# Nanobody substitutions at the interface with a phage gp6-like connector protein

The target is a phage gp6-like head-tail connector protein from Planctomycetia, or possibly one domain of it. Its site combines strand residues with loops bearing exposed tryptophans, prolines and charged side chains. The binder is a 125-residue nanobody. All structures and binding effects described here are predicted by computation, and none is measured in a laboratory.

Target sequence: MGLEVVTPAAVEPISVEEAKAHARILTDADDALVGVLCKAARRHVEARCNRSLAVQTYELSLHDMPAHGWPWELPRPPLVSVESIVVRGPDGSLGAVDPSAYRVVLGTPGLVAPVGAWPSAARGPAAVTVRYVAGWTPEELPEDARVALLMLVAHWYDRREPVAAGSLSEVPLAVDAPLGGIDWRTRG

Starting nanobody: QVQLVESGGGSVQAGGSLRLSCAASGYISSIYVMGWFRQAPGKEREGVAALYINVDFTYYADSVKGRFTVSLDNAKNTVYLQMNSLKPEDTALYYCAARRSGWFSSFSPGDIDYWGQGTQVTVSA

In silico complex, binder last:
Amino acid sequence: MGLEVVTPAAVEPISVEEAKAHARILTDADDALVGVLCKAARRHVEARCNRSLAVQTYELSLHDMPAHGWPWELPRPPLVSVESIVVRGPDGSLGAVDPSAYRVVLGTPGLVAPVGAWPSAARGPAAVTVRYVAGWTPEELPEDARVALLMLVAHWYDRREPVAAGSLSEVPLAVDAPLGGIDWRTRG
Amino acid sequence: QVQLVESGGGSVQAGGSLRLSCAASGYISSIYVMGWFRQAPGKEREGVAALYINVDFTYYADSVKGRFTVSLDNAKNTVYLQMNSLKPEDTALYYCAARRSGWFSSFSPGDIDYWGQGTQVTVSA
Repeated sequence: MGLEVVTPAAVEPISVEEAKAHARILTDADDALVGVLCKAARRHVEARCNRSLAVQTYELSLHDMPAHGWPWELPRPPLVSVESIVVRGPDGSLGAVDPSAYRVVLGTPGLVAPVGAWPSAARGPAAVTVRYVAGWTPEELPEDARVALLMLVAHWYDRREPVAAGSLSEVPLAVDAPLGGIDWRTRG
Repeated sequence: QVQLVESGGGSVQAGGSLRLSCAASGYISSIYVMGWFRQAPGKEREGVAALYINVDFTYYADSVKGRFTVSLDNAKNTVYLQMNSLKPEDTALYYCAARRSGWFSSFSPGDIDYWGQGTQVTVSA
């Protein structure tokens, strides 16, 4: 299973100004760094909670058609829309599944279920590709998520000098409480 | 933690009906799926029906479609399984199951966070 962002967030859920105010950062000299931290905080929470905190277009690649029986849950809820489902047939040809052949349930969780049977797929890389839009707008963002993002930026800013490139250190335990309300990852 | 307590099992003749209940208590605010599994002797536990609490969606195994109905009473935190037109093949230990948030491509026992103790359903010819 592979998940890619094909259209990234146009707007970060928290602004540089908001993050500076929360962290009591009085200088403009670090604005570029704070911007990087805002993006990193969003991406960190998205991965940790299996959520999309901004409106983004994802492409999910599967090696096989979903198992018959239960509805298929799309990662990173809330689901806003399904743009396409493309299947590699047994002959290797690519075919888009007609939207009338499946039902979409929006929100949390986002679900896709076949009206009849799923078409046959040739097993292998990108045997099934789902393109979909998921995430909250900034206005929709739960306040718990906003608090968690602000706390992460403040925490990493305070420790910015010892942080190695590409390595943002441990998330403070205090972030766990606000994240409980949005957490969509429970496989332990 | 969450506790699930089943009731309503018993013995019936083929063609009969039973209604199973599963009362949930504890930290239930994080539960997004409730449903039913069953296990016949010598067989693996299989999914029967599920209800998604946050969205309007119910699911049924092919073997029970049209005969079984899953429903939820939010006020009592209780999920029901109405079983009609019962067959001897429906004989099994029935388990209430609940799942917290999560994502996966299939629904299996390994994805369940909380189980009830099970209630026996026996259908005689």

Numbering is sequential along each chain and follows no antibody scheme. Initially, the nanobody's CDR2 lies across target Trp70, Pro71 and strand residues including Leu111, while CDR1 and CDR3 reach target Trp184. Each round modifies the parent sequence, meaning the best nanobody so far.

## Round 1: S101L

S101L in CDR3 reduces predicted binding, and the parent sequence stays. Serine touches target Trp184, and leucine extends that contact to Arg185. Elsewhere, framework Asp62 of the binder loses its hydrogen bond to target His68, so the added packing comes with no net benefit.

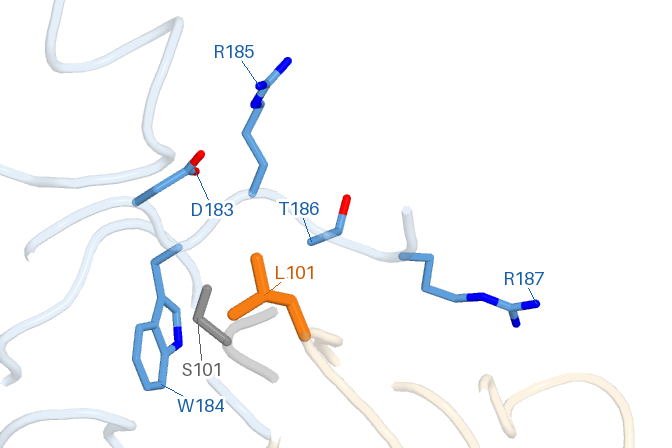
S101L beside target Trp184 and Arg185, with the old side chain gray, the new one orange and target residues blue. Each close-up shows one of several predicted models, with close polar atoms joined by dashes; the text follows the consensus of the predictions, so the two can differ.

## Round 2: Y32F

With Y32F in CDR1, the modelled interaction gets weaker. Phenylalanine retains the contact with target Trp184 and adds Pro109, which binder Val55 stops touching. Binder Asp111 gains a backbone hydrogen bond to target Arg187. The missing hydroxyl may matter, although these contacts do not show why.

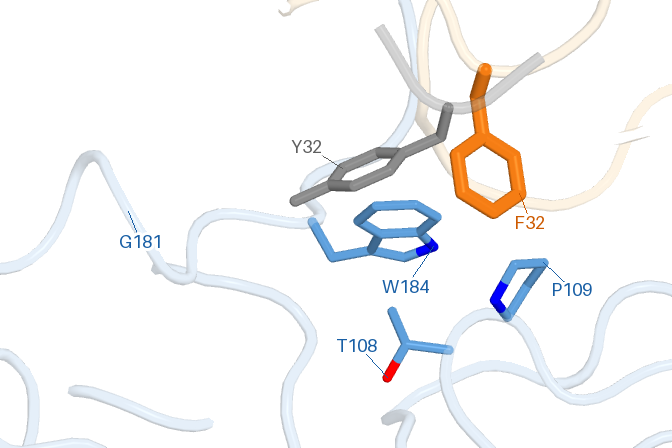
Y32F with target Pro109 and Trp184.

## Round 3: F57W

F57W in CDR2 is inferior by the score. Both rings rest against target Pro71 and Ala113, but tryptophan exchanges Leu111 for Arg103, and the hydrogen bond to target His68 disappears. The smaller ring probably fits this hydrophobic strand surface better.

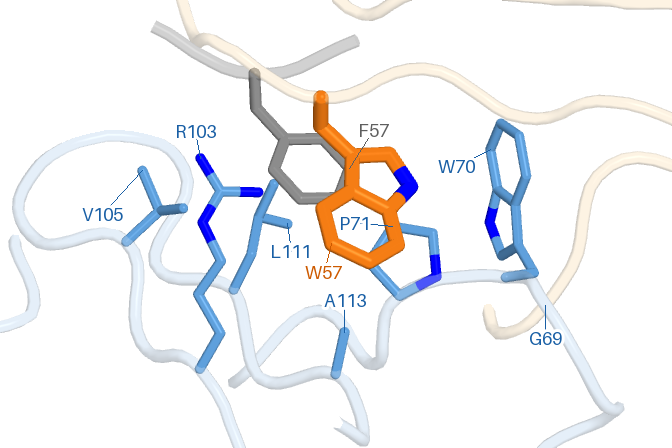
F57W with target Pro71, Arg103, Leu111 and Ala113.

## Round 4: G102M

G102M in CDR3 produces a large predicted loss. Glycine only grazes target Glu73, Trp184 and Thr186, and the methionine variant cannot be placed reliably on the target. The position may lack room for a long side chain.

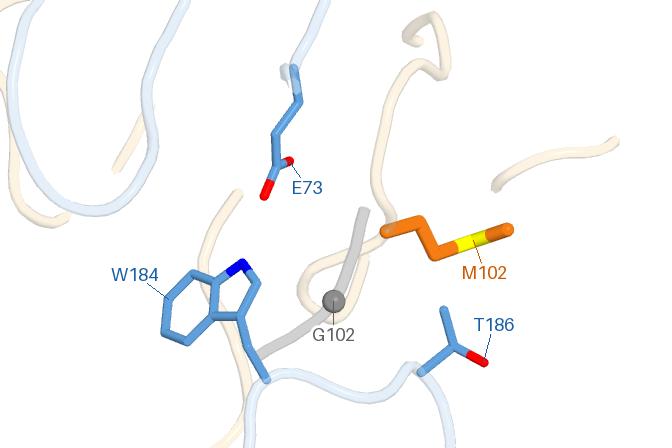
G102M near target Glu73, Trp184 and Thr186.

## Round 5: A50Y, F107Y

When A50Y in CDR2 is paired with F107Y in CDR3, the modelled interface deteriorates. Both positions contact target Trp70 before and after, while the hydrogen bond to target His68 is lost. The added bulk and hydroxyls find no new partner, and neither substitution can be singled out.

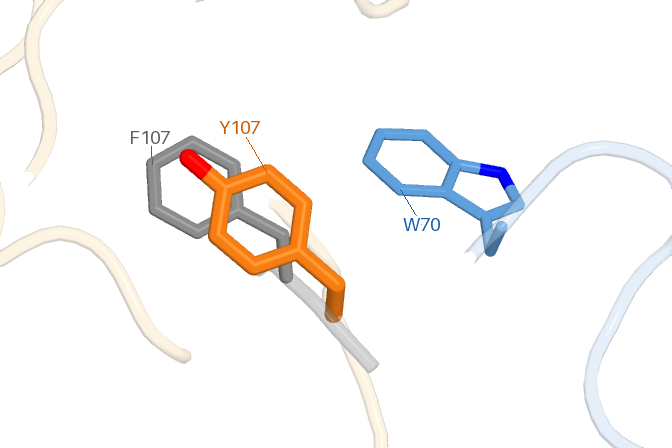
F107Y against target Trp70.

## Round 6: A50F, Y59L

A50F and Y59L, both in CDR2, sharply reduce predicted binding. In the parent sequence, both positions touch target Trp70, and Tyr59 also covers target Gly69. The variant has no dependable binding pose, possibly because the pair disrupts the fit around that tryptophan.

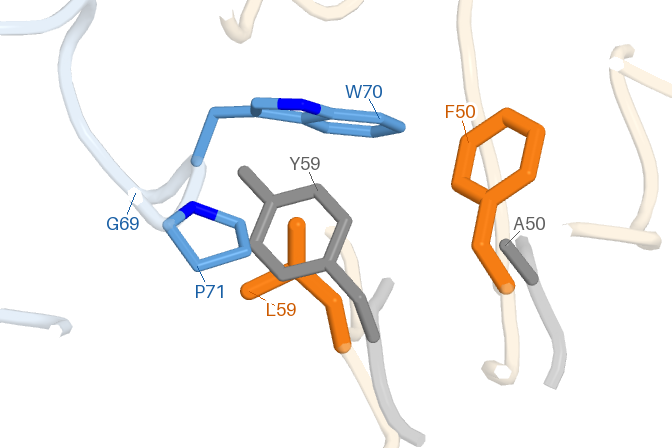
Y59L and A50F near target Gly69, Trp70 and Pro71.

## Round 7: R99K

R99K in CDR3 gives a predicted loss. Arginine forms a salt bridge with target Glu73, whereas lysine makes no lasting contact, and the bond to target His68 also goes. Although the charge is conserved, the shorter side chain apparently misses its partner in this loop context.

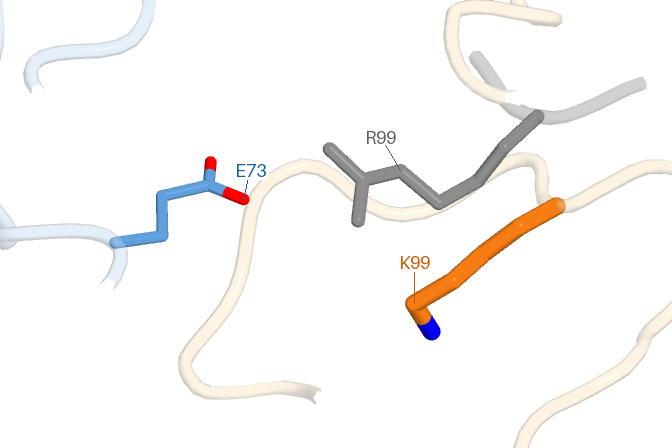
R99K near target Glu73.

## Round 8: Y59M

Y59M in CDR2 improves predicted binding and enters the parent sequence. Tyrosine contacts target Gly69 and Trp70, while methionine contacts Trp70, Pro71 and Ala113, suggesting that its flexible chain settles better between loop and strand. Binder Phe57 gains target Val105, and binder Phe104 gains target Met1 and Leu62. Some contacts lapse, including the hydrogen bond to target His68, which therefore appears dispensable.

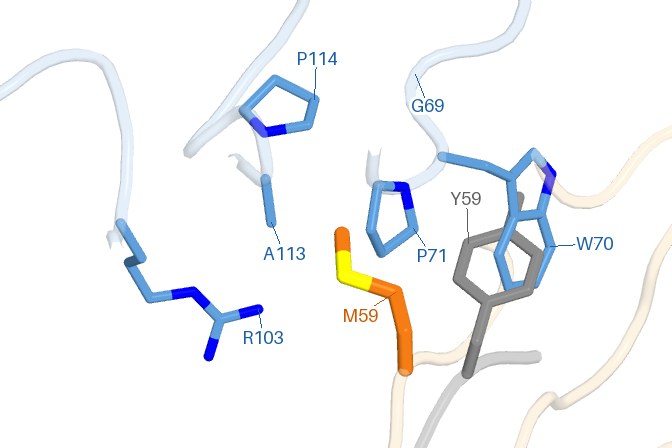
Y59M with target Gly69, Trp70, Pro71 and Ala113.

## Round 9: G102H, F107M

G102H with F107M, both in CDR3, makes the modelled interaction much weaker. No reliable pose remains. Glycine sits at the edge of target Glu73 and Trp184, and phenylalanine lies against target Trp70. Crowding at position 102 would agree with round 4, but removing the ring at 107 may also contribute.

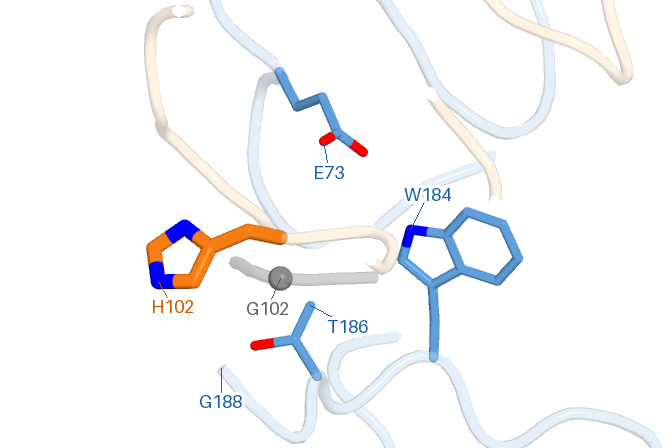
G102H near target Glu73, Trp184 and Thr186.

## Round 10: R100V, S105F

The CDR3 pair R100V and S105F yields a predicted gain, and both are carried forward. Valine gives up the arginine's contact with target Arg187, while position 105 keeps its backbone-to-backbone hydrogen bond with target Glu73. Binder Tyr32 now hydrogen-bonds to Glu73 and packs against it and target Pro109. Relief of repulsion between the arginines is plausible, but the two substitutions are not tested separately.

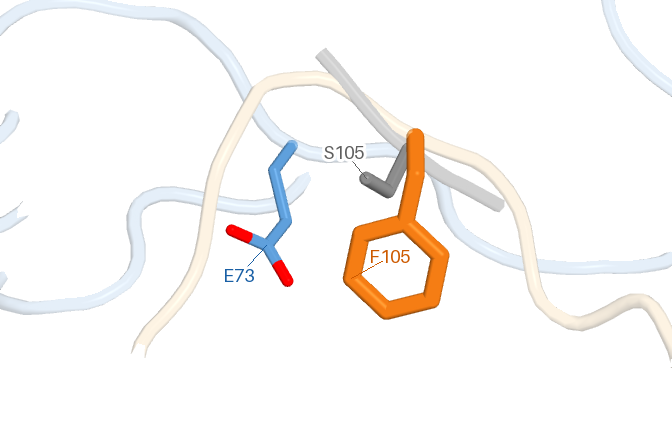
S105F beside target Glu73.

## Round 11: M59D, G102F, F105Y, S106F

M59D in CDR2, combined with G102F, F105Y and S106F in CDR3, is far inferior by the score. The complex cannot be modelled with confidence. Aspartate puts a charge where methionine meets target Trp70 and Pro71, and large rings replace small residues at 102 and 106 that just skim the target. Either could be disruptive.

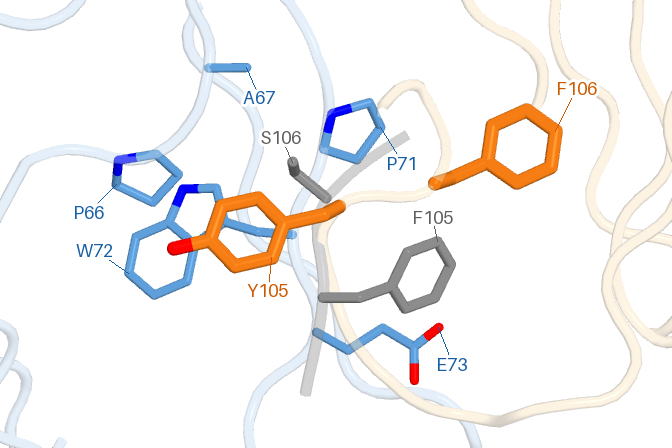
F105Y and S106F, laid onto the parent sequence's pose, near target Pro71, Trp72 and Glu73.

## Round 12: Y32A, F105T, S106K, F107L

With Y32A in CDR1 and F105T, S106K and F107L in CDR3, the modelled interface deteriorates markedly. Alanine keeps target Trp184 but loses Glu73 and Pro109. Thr105 lacks the backbone bond to target Glu73, Lys106 finds no stable partner, and Leu107 still touches target Trp70. The lost hydrogen bonds to Glu73 offer a likely explanation.

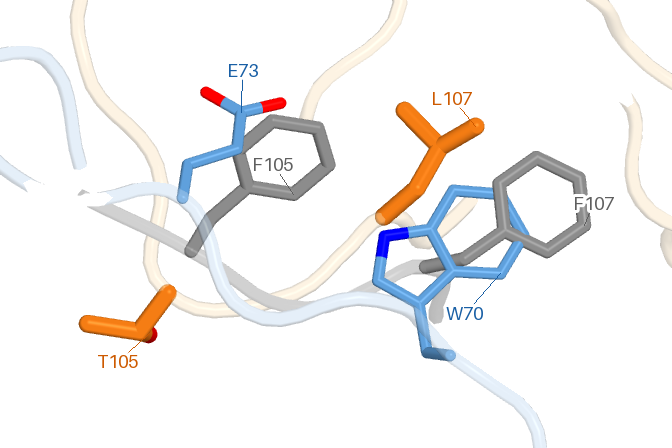
F105T and F107L with target Trp70 and Glu73.

## Round 13: R99K, G102S, F104G, F105S

Under R99K, G102S, F104G and F105S, all in CDR3, the modelled interaction gets stronger, and the set joins the parent sequence. Arg99 by now only brushes target Glu73, whereas Lys99 forms a salt bridge with it. Ser102 packs against target Arg185, and the restored Ser105 keeps the backbone bond to Glu73. Gly104 surrenders the contacts with target Leu60, Leu62 and Trp72. The contrast with round 7 suggests that lysine depends on the surrounding loop, though no single substitution can take the credit.

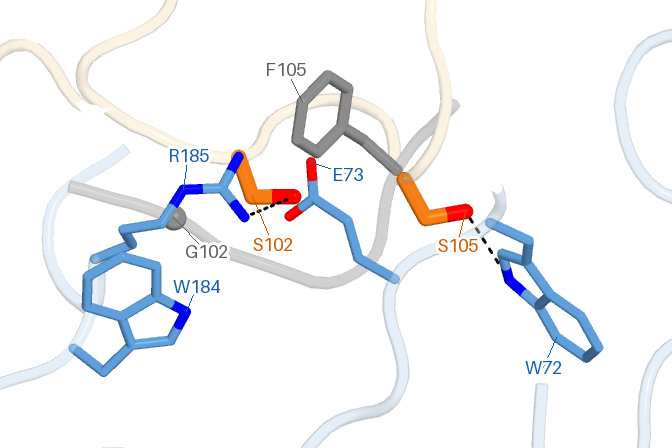
F105S and G102S with target Glu73, Trp184 and Arg185.

## Round 14: Y32H

Y32H in CDR1 leaves predicted binding essentially unchanged, so tyrosine is retained. Histidine preserves the hydrogen bond to target Glu73 and the packing on Glu73, Pro109 and Trp184, dropping only Arg185. A compact ring that donates a hydrogen bond seems sufficient.

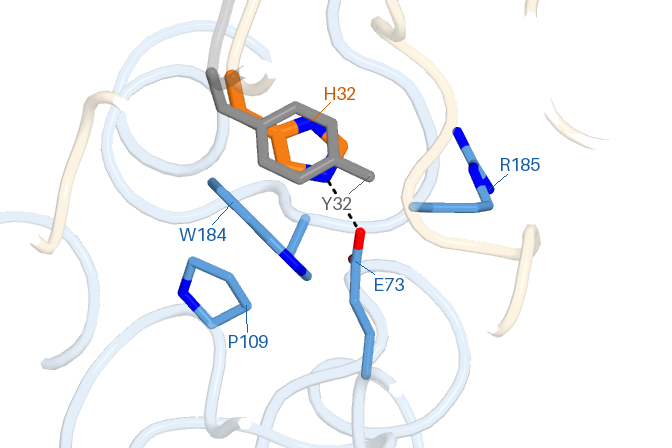
Y32H with target Glu73, Pro109, Trp184 and Arg185.

## Round 15: I28T, V55T, M59Y, V100P

I28T in CDR1, V55T and M59Y in CDR2, and V100P in CDR3 together bring a large predicted loss. Position 28 remains out of steady contact, Thr55 keeps target Val105 and Pro109, and Tyr59 keeps target Trp70 but loses Pro71. The pose shifts, and binder Tyr52, Lys99 and Ser105 all release target Glu73. Proline, itself marginal to the interface, may distort CDR3, but its effect is not isolated.

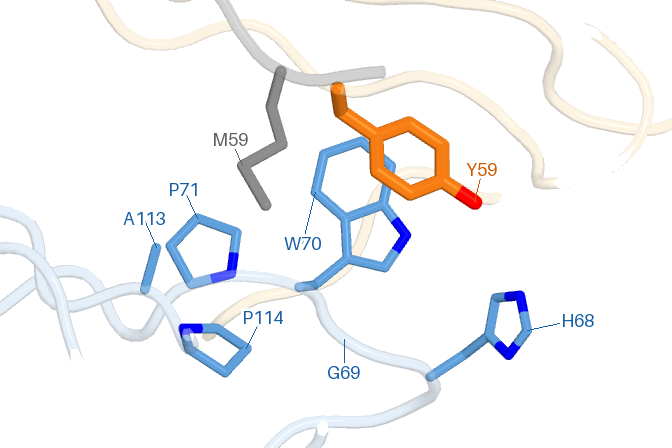
M59Y with target Trp70, Pro71 and Ala113.

## Round 16: F107A

Predicted binding is greatly reduced by F107A in CDR3. Alanine loses the contact with target Trp70, and the nanobody changes position. Binder Ser105 and Ser106 lose their hydrogen bonds to the backbone of target Glu73 and Pro71, respectively. New contacts from binder Tyr52 and Ser101 do not compensate, suggesting that the phenyl ring anchors this part of CDR3.

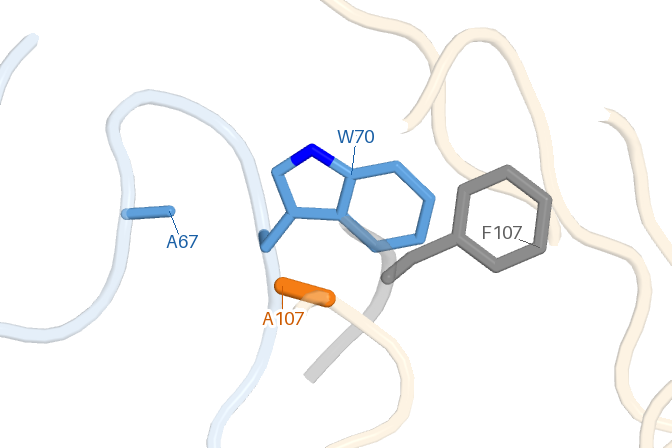
F107A with target Ala67 and Trp70.

## Round 17: K99F, S102D

K99F and S102D in CDR3 make the modelled interaction far weaker. No trustworthy pose emerges. Phenylalanine cannot reproduce the salt bridge to target Glu73. Aspartate, replacing a serine that touches target Arg185, could pair with that arginine but might also repel nearby Glu73.

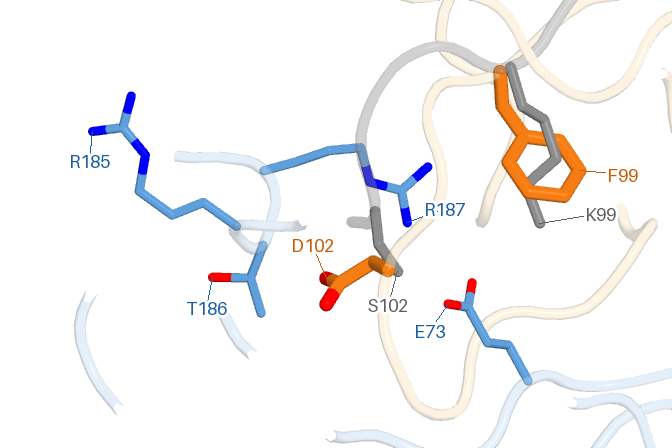
S102D and K99F near target Glu73 and Arg185.

## Round 18: Y32W

Y32W in CDR1 is markedly inferior by the score. Tryptophan still packs on target Glu73, Pro109 and Trp184, but loses Arg185 and the hydrogen bond to Glu73. Binder Tyr52 and Lys99 also lose their contacts with Glu73, so the larger ring probably crowds this polar cluster.

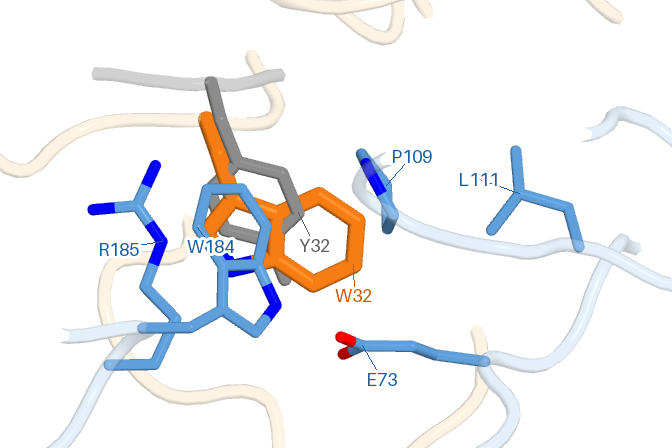
Y32W with target Glu73, Pro109, Trp184 and Arg185.

## Final design and target preferences

The best design comes from round 13 and differs from the start by Y59M, R99K, R100V, G102S and F104G. Its predicted binding is much improved, and its interface is modelled with confidence.

Final nanobody: QVQLVESGGGSVQAGGSLRLSCAASGYISSIYVMGWFRQAPGKEREGVAALYINVDFTMYADSVKGRFTVSLDNAKNTVYLQMNSLKPEDTALYYCAAKVSSWGSSFSPGDIDYWGQGTQVTVSA

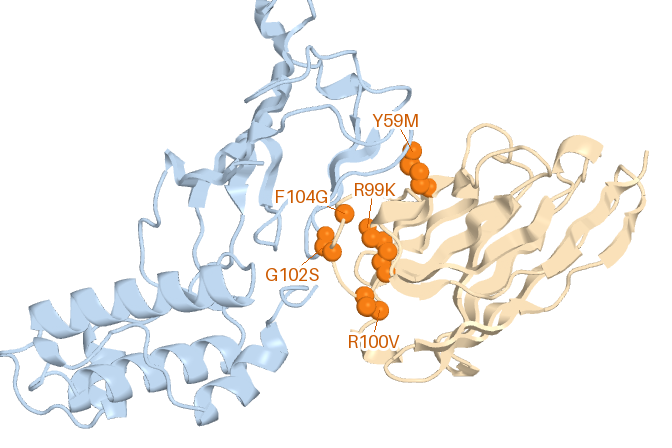
The final complex, with the target pale blue, the binder pale orange and side chains that differ from the start as orange spheres.

The predictions favor a binder that surrounds target Glu73 with polar partners: tyrosine or histidine at position 32, a positive residue positioned for a salt bridge at 99, and the backbone of 105. Around target Trp70 and Pro71, they favor binder Phe107 and Met59, with Ala50 alongside and Ser106 bonding to the backbone of Pro71. Binder Tyr52, Val55 and Phe57 cover the adjoining hydrophobic surface, including target Val105, Pro109, Leu111 and Ala113. Small residues at binder positions 101 and 102 suit the target's tail, from Trp184 to Arg187.

The predictions disfavor tryptophan at binder positions 32 and 57, bulk at 102, and alanine at 107. Rings at position 50 also fare poorly, although they appear only in combination with other substitutions. Extra packing that disturbs the contacts with target Glu73 is best avoided.